# Stepwise mutation of a minibinder against a Vibrio YfiR family protein

The target is a YfiR family protein from Vibrio.

Target sequence: MSFKSSSRWVTAIFSALLLFSPNVAGANFKPFQIKAVYIFRIANFVRWDNEDTKQTLTFCVEGAPKIKKVLGSIIEGKTIRSMPLQLGQLKISKSCDIVFIAQKDAKDMMTGDTLHRLTISDKKEFSKYGGVIELQTVSNKIKPKINLENAHLGNYTIGSNLLRIAVVEGY

Starting binder sequence: SERERLRRELERYVRAVERAVERLEAGEGTKGDVYLAFHDAYNYAQNSDLAEEDANEFEEIMDEFDQRLLAQN

Structure prediction before any mutation:
Amino acid sequence: MSFKSSSRWVTAIFSALLLFSPNVAGANFKPFQIKAVYIFRIANFVRWDNEDTKQTLTFCVEGAPKIKKVLGSIIEGKTIRSMPLQLGQLKISKSCDIVFIAQKDAKDMMTGDTLHRLTISDKKEFSKYGGVIELQTVSNKIKPKINLENAHLGNYTIGSNLLRIAVVEGY
Amino acid sequence: SERERLRRELERYVRAVERAVERLEAGEGTKGDVYLAFHDAYNYAQNSDLAEEDANEFEEIMDEFDQRLLAQN
Repeated sequence: MSFKSSSRWVTAIFSALLLFSPNVAGANFKPFQIKAVYIFRIANFVRWDNEDTKQTLTFCVEGAPKIKKVLGSIIEGKTIRSMPLQLGQLKISKSCDIVFIAQKDAKDMMTGDTLHRLTISDKKEFSKYGGVIELQTVSNKIKPKINLENAHLGNYTIGSNLLRIAVVEGY
Repeated sequence: SERERLRRELERYVRAVERAVERLEAGEGTKGDVYLAFHDAYNYAQNSDLAEEDANEFEEIMDEFDQRLLAQN
């Protein structure tokens, strides 16, 4: 880049050098933060069969402490359709309505009653384990992939607005 | 124009992010509120045919908001 030496241009170059101050790479929206947002947003598109008598909507996050922490801050003091939102634990509570399972735990945890819950994971081919919603990375975007056959084991309905933006399988 | 319409809508999302960050800094909101506003803004930007200049400005201001978010404990 050509450079002219004058008092006006010295001031401009000094300002340009200040604009080159290093910003930390990765100051972007992190994948675990985006996943936590998706877990919350997905719940808005799902209706549980027992909502008339439901006192809370419970999110359980297994094997993903960073996602759990962000999700906790998202749901704090919030409701979905007048249901207060809370975190739970799958091992302690049978009241988990939505269960996020980290990819490392998906093979072992997709058994028994968990198969009847609204399950979400970043595990590749999650539906092969009976999983309902896989959070895929496609062209550097997170995109939900939903298996409707596996969803039919549960007592909830996935709304058309979510299905419209998802990759849908298992009709 | 189409560019102007897309830019105005982008600015609405950016203002929502700004409000969420300001509320957090004032102790009236949570980091989660900021993450929700971030998601809406990035989602709009990714799905819109923004002019290159507008997309670049968006990324710069979002980086500034991220720095303000990181400064909160």

All structures and binding effects below are model predictions, and experiments might show something different.

## Step 1: T30→N/L36→Y

In the starting binder, loop residue T30 hydrogen-bonded to the backbone of target S73 and rested against target E76. L36, on helix 2, lay against target V37, F40 and I74.

The pair was predicted to be very harmful, and the variant could not be placed reliably on the target. Tyrosine may have been too bulky for the leucine's site, although the loop mutation could also have been responsible.

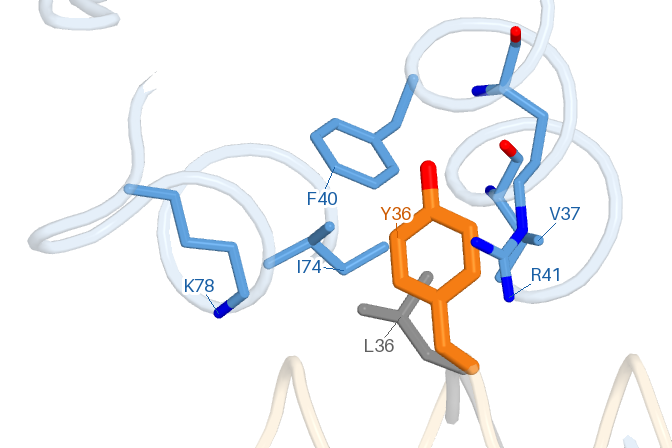
L36→Y overlaid on the earlier pose near target V37, F40 and I74, with the old side chain gray, the new one orange and target residues blue. Only one of the repeated predictions is pictured each time, with dashes for its possible hydrogen bonds; the description keeps to bonds found in a majority of the models.

## Step 2: D33→E/Y35→H/Q46→E

All three positions lay on helix 2. D33 formed a salt bridge with target K78, and Q46 touched target K141. Y35 contacted target F29, Q33 and V70, also hydrogen-bonding to Q33.

The predicted effect was strongly negative, with no dependable binding mode. Glutamate kept the charge at position 33 but lengthened its reach, while histidine offered less nonpolar surface than tyrosine. Either could have disturbed the fit.

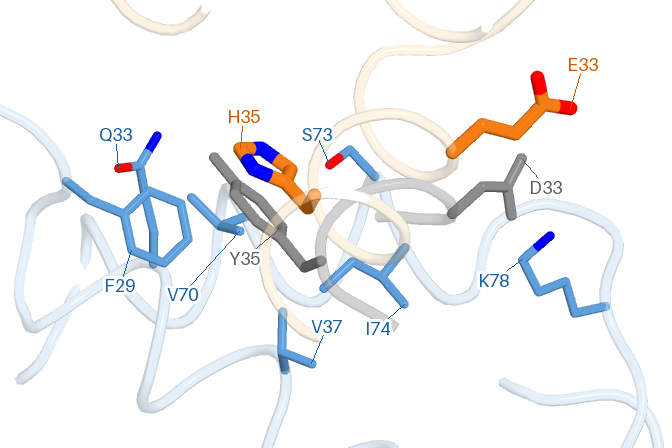
Y35→H/D33→E beside target F29, Q33, V70 and K78.

## Step 3: G32→S/Y35→D

The backbone of binder G32 hydrogen-bonded to target S73, close to where the Y35 ring met target V70.

These mutations were expected to reduce affinity sharply, and the pose became uncertain. Serine may have crowded a close backbone approach, or aspartate may have put a charge where a ring was better suited.

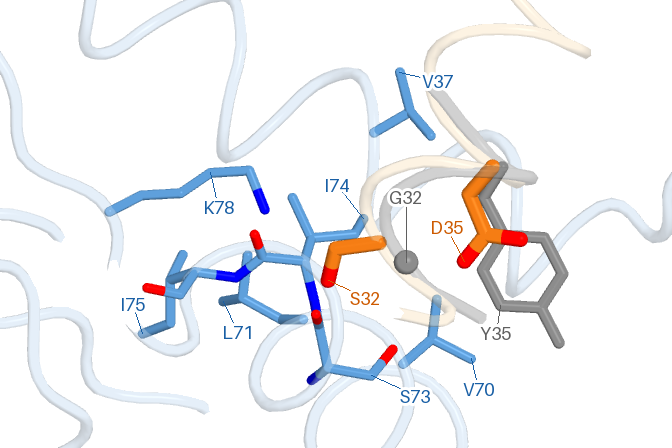
Y35→D/G32→S overlaid on the earlier pose near target V70, S73 and I74.

## Step 4: L36→F/D63→G

Binder L36 sat against target V37, F40 and I74, whereas D63, on helix 3, only grazed target N28.

The combination was predicted to destabilize the complex severely, leaving no trustworthy pose. Phenylalanine, though hydrophobic, may have been too large, and glycine may have loosened helix 3. The starting design remained the current lead.

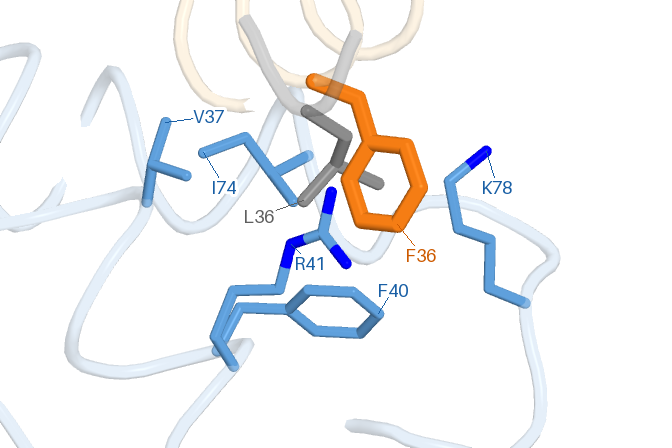
L36→F among target V37, F40 and I74.

## Step 5: E59→N/E64→D

Neither of these helix 3 glutamates had a persistent contact with the target.

The pair was predicted to be helpful and became the current lead. The binder shifted, with N59 brushing target N23, V24 and A25, while D64 made no lasting contact. Such light contacts did little to explain the gain.

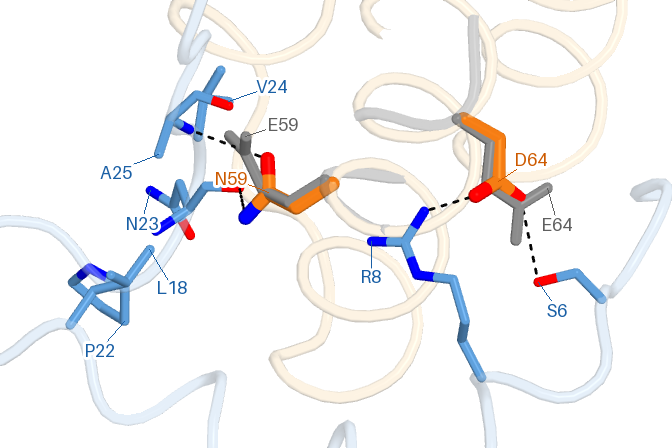
E59→N/E64→D near target N23, V24 and A25.

## Step 6: D66→N

Binder D66, on helix 3, leaned against N28 in a target loop.

This single mutation was expected to enhance affinity and was carried forward. N66 kept the contact as the pose adjusted. Binder H39 gained a hydrogen bond to target R41 and binder A45 met target V24, while binder Y42 left target A25. A neutral amide may have been easier than a carboxylate to shield from water here.

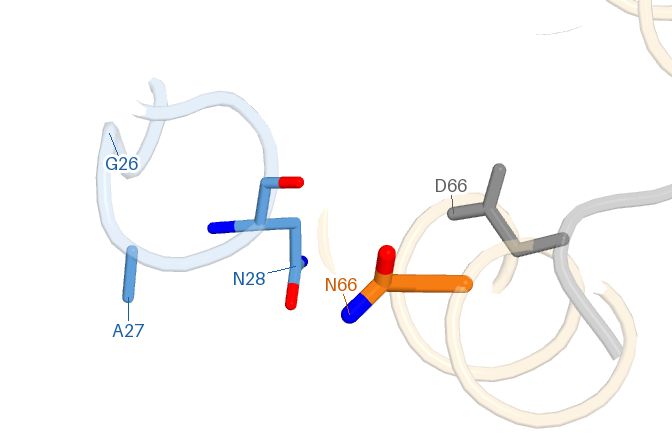
D66→N next to target G26, A27 and N28.

## Step 7: H39→F/D64→E

On helix 2, H39 contacted target F29, V37 and Y38 and hydrogen-bonded to target R41. Binder D64 had no regular partner on the target.

The predicted effect was positive, and the variant became the current lead. In a shifted pose, F39 kept the nonpolar contacts and added target I34, although neither it nor the binder's L36 backbone still bonded to target R41. The restored E64 made no lasting contact, so a better match between phenylalanine and this hydrophobic patch was the likelier cause.

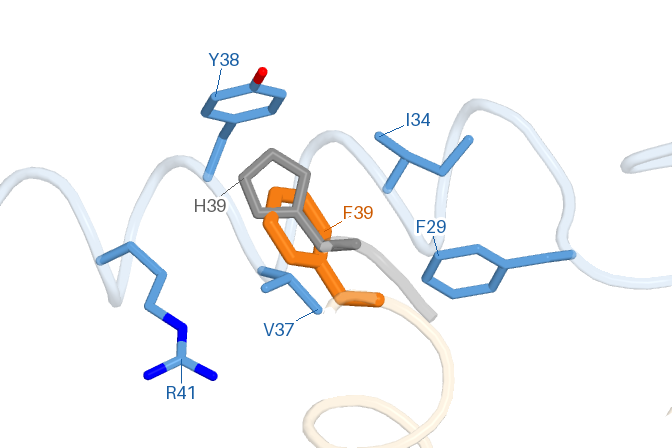
H39→F with target F29, I34, V37, Y38 and R41.

## Step 8: F39→K/E52→H/D63→P

Binder F39 covered target F29, I34, V37 and Y38. On helix 3, E52 skimmed target L17 and N23, and D63 hydrogen-bonded to target N28.

Together the mutations were predicted to be highly harmful. The binder moved, and K39 retained only target F29 and V37. H52 met target L18 and P22, but P63 and binder N66 both lost target N28. A charge on the hydrophobic patch and a proline within a helix were both plausible causes.

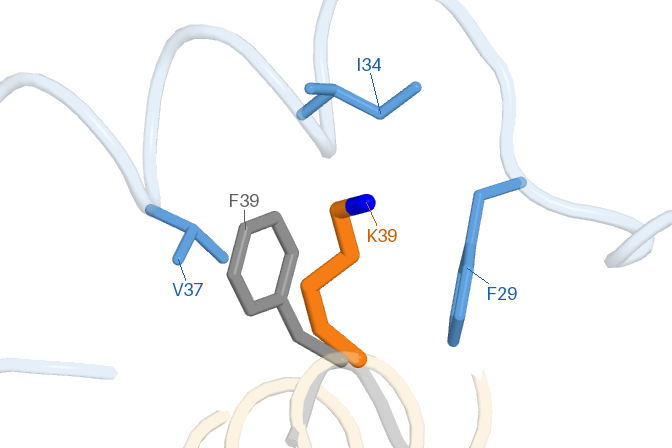
F39→K against target F29, I34 and V37.

## Step 9: Y35→R/L36→Q

These neighbors on helix 2 spanned a largely nonpolar surface, Y35 touching target F29, Q33 and V70, and L36 touching target V37, F40 and I74.

A large reduction in affinity was expected, and no convincing pose emerged. Introducing a charged and a polar side chain together probably sacrificed too much hydrophobic packing.

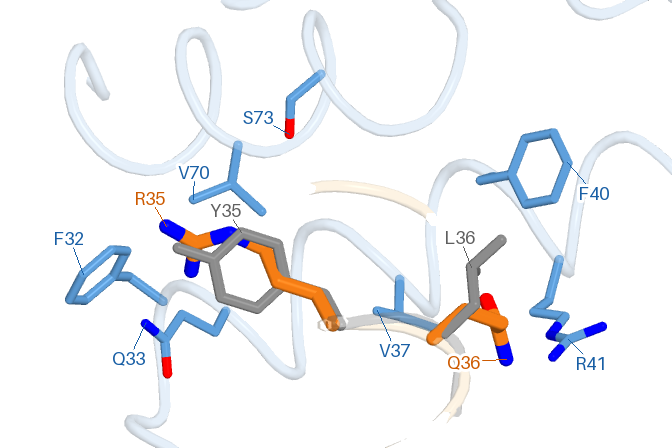
Y35→R/L36→Q overlaid on the earlier pose near target Q33, V37, F40 and V70.

## Step 10: Y42→F/N56→R/N59→E

Y42, on helix 2, rested on target G26 and F29. On helix 3, N56 lightly touched target F14 and N23, and N59 hydrogen-bonded to the backbone of target N23.

This set was predicted to stabilize the complex and became the current lead. F42 lay against target N28 and F29, and R56 had no stable contact. The backbone of E59 hydrogen-bonded to target N28, while binder N66 lost its hydrogen bond there. Removing the tyrosine hydroxyl may have eased packing, but no mutation could be credited alone.

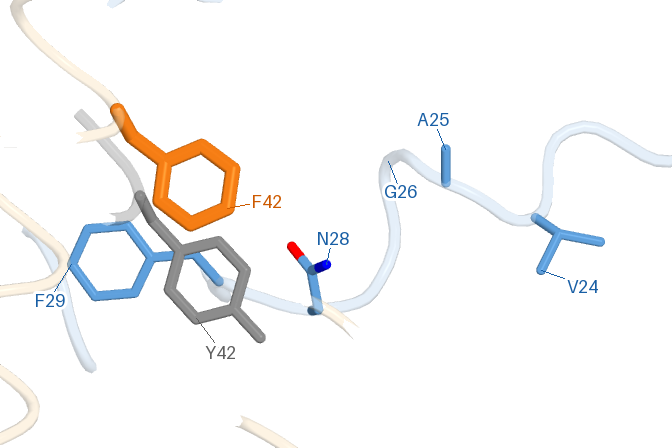
Y42→F beside target G26, N28 and F29.

## Step 11: V17→M/E59→N

V17, on helix 1, did not engage the target, while binder E59 bonded through its backbone to target N28.

The predicted effect was markedly negative. M17 made no lasting contact, and N59 bonded to the backbone of target N23. In the altered pose, binder T30 and G32 lost their hydrogen bonds to target S73, as did binder Y35 to target Q33. These losses may have outweighed the new packing by binder Y35 and F42.

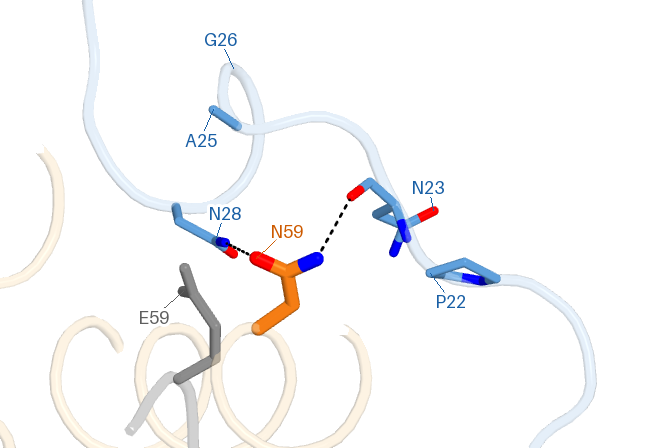
E59→N near target N23, A25 and N28.

## Step 12: M62→Y

M62, on helix 3, made only glancing contact with target N28.

The mutation was predicted to destabilize the complex greatly. Y62 reached target F29, but the binder shifted, losing the Y35 hydrogen bond to target Q33 and the F42 contact with target N28. The bulky ring seemed to gain its contact at the expense of helix 2.

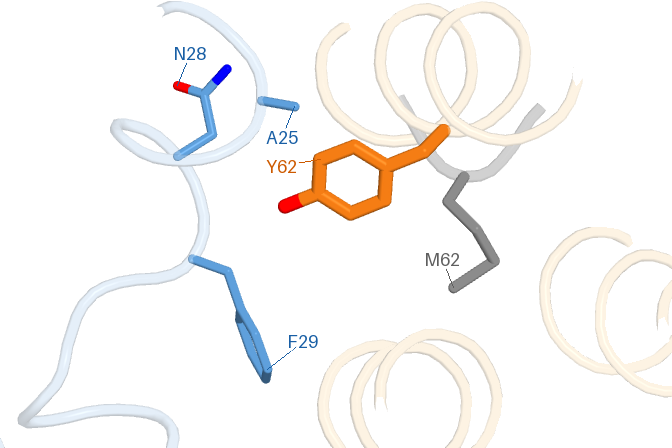
M62→Y next to target A25, N28 and F29.

## Step 13: A45→I/A55→L/E59→N

Binder A45, on helix 2, and A55, on helix 3, lacked consistent target contacts. Binder E59 made its backbone hydrogen bond to target N28.

Affinity was expected to fall steeply. Neither enlarged side chain engaged the target, N59 settled against target A25, and binder F42 lost target N28 as the pose changed. These contacts did not reveal which mutation mattered.

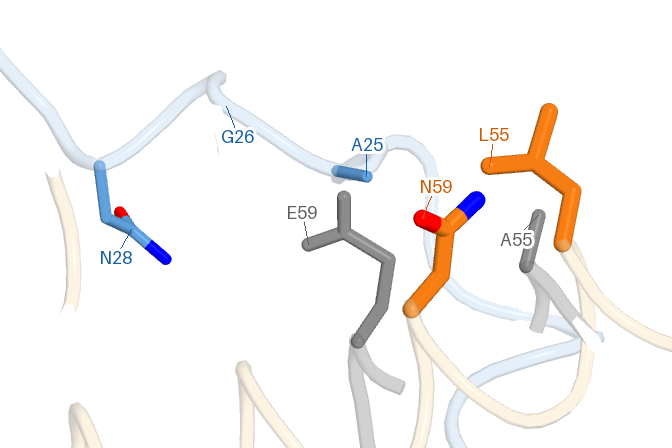
E59→N/A55→L near target A25, G26 and N28.

## Step 14: L36→H/E59→N

Binder L36 nestled against target V37, F40 and I74, and the binder's E59 backbone bonded to target N28.

The pair was predicted to be roughly harmless, and the current lead was kept. H36 touched target F40 and K78 and hydrogen-bonded to the backbone of target I74, while N59 grazed target V24 and G26. The repositioned binder lost its T30 and G32 bonds to target S73 and its D33 salt bridge, and its K31 neared the like-charged target K69. The compact, hydrogen-bonding histidine may have compensated, along with new packing of binder Y35 on target I74 and binder F39 on target F40.

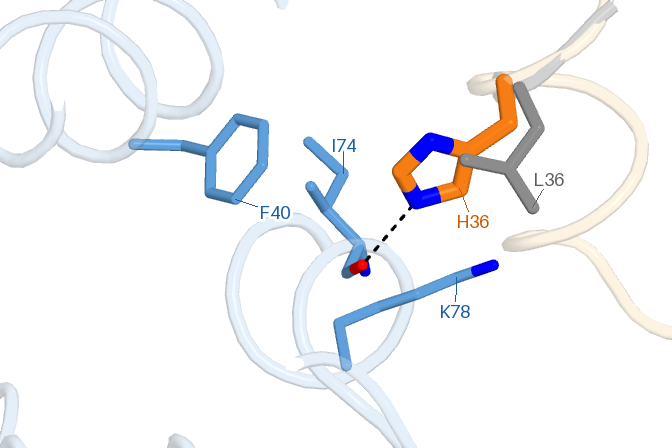
L36→H with target F40, I74 and K78.

## Step 15: A45→I/A55→L

The two binder alanines, which had no sustained target contact, were now mutated with E59 retained.

The pair was predicted to be very harmful, so E59→N was not needed for a loss like that in step 13. Again neither new side chain engaged the target, and binder F42 slipped off target N28. The added bulk may have acted indirectly, by altering how the binder's helices packed.

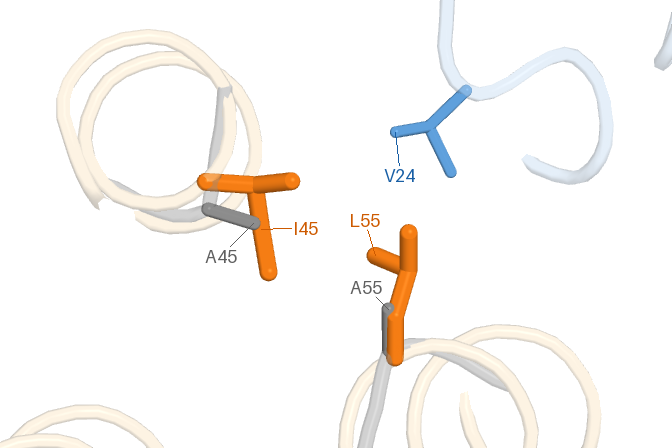
A45→I/A55→L in the vicinity of target V24.

## Step 16: A55→L/M62→Y

On helix 3, A55 had no persistent partner on the target, and M62 just brushed target N28.

The predicted effect was strongly negative. L55 remained uninvolved, whereas Y62 contacted target N28 and F29 and hydrogen-bonded to target Q33 and the N28 backbone. However, the shifted binder lost the contacts of T30 with target S73 and F39 with target F29, and the Y35 hydrogen bond to target Q33. As in step 12, tyrosine appeared to compete with helix 2.

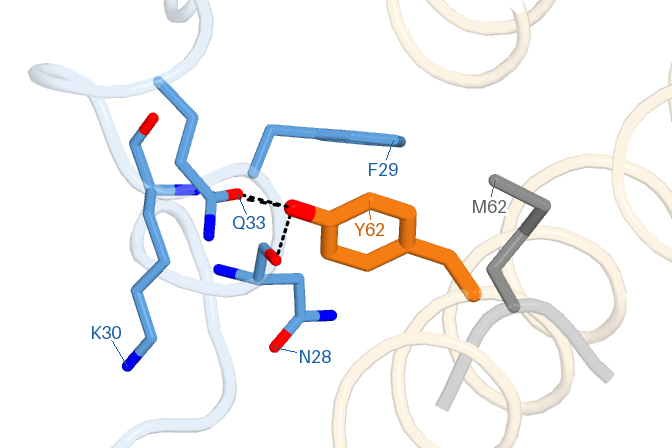
M62→Y among target N28, F29 and Q33.

## The resulting design

The best design was the one from step 10, which had a confidently modelled interface and was expected to bind far better than the start. Its net mutations were H39→F/Y42→F/N56→R/D66→N.

Final binder sequence: SERERLRRELERYVRAVERAVERLEAGEGTKGDVYLAFFDAFNYAQNSDLAEEDAREFEEIMDEFNQRLLAQN

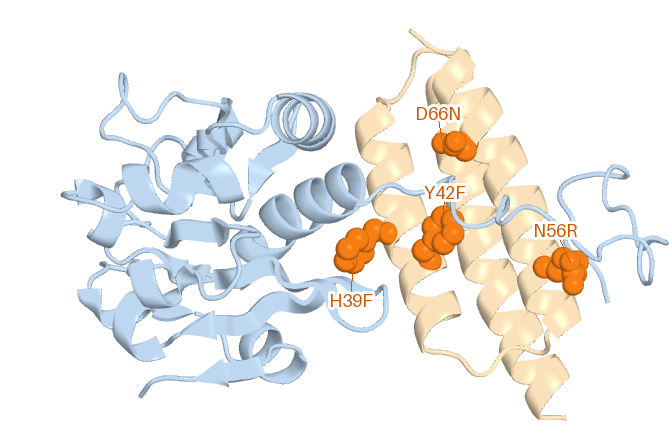
The whole final complex, with the target pale blue, the binder pale orange and side chains that differ from the start as orange spheres.

## What the predictions favored

Helix 2 carried the core of the interface. The predictions favored phenylalanine at binder position 39, against target F29, I34, V37 and Y38, and at 42, against target N28 and F29. Binder Y35, on target Q33 and V70, was never replaced without a large predicted loss. Position 36 suited leucine and tolerated histidine, whereas variants with tyrosine, phenylalanine or glutamine fared badly. All these substitutions came with other mutations, so individual preferences remained inferences.

Around that core, the favored design kept binder T30 and G32 bonded to target S73, binder D33 and D40 paired with target K78 and R41, and binder Q46 against target K141. Neutral asparagine was preferred to aspartate at binder position 66, while the preference at 59 depended on context. Helix 1 contacts with the target's N-terminus went untested.

The predictions argued against tyrosine at binder position 62 and against enlarging A45 and A55 together. With less certainty, they disfavored charges at 35 or 39 and glycine or proline at 63. New contacts were generally a poor trade when they displaced those of helix 2.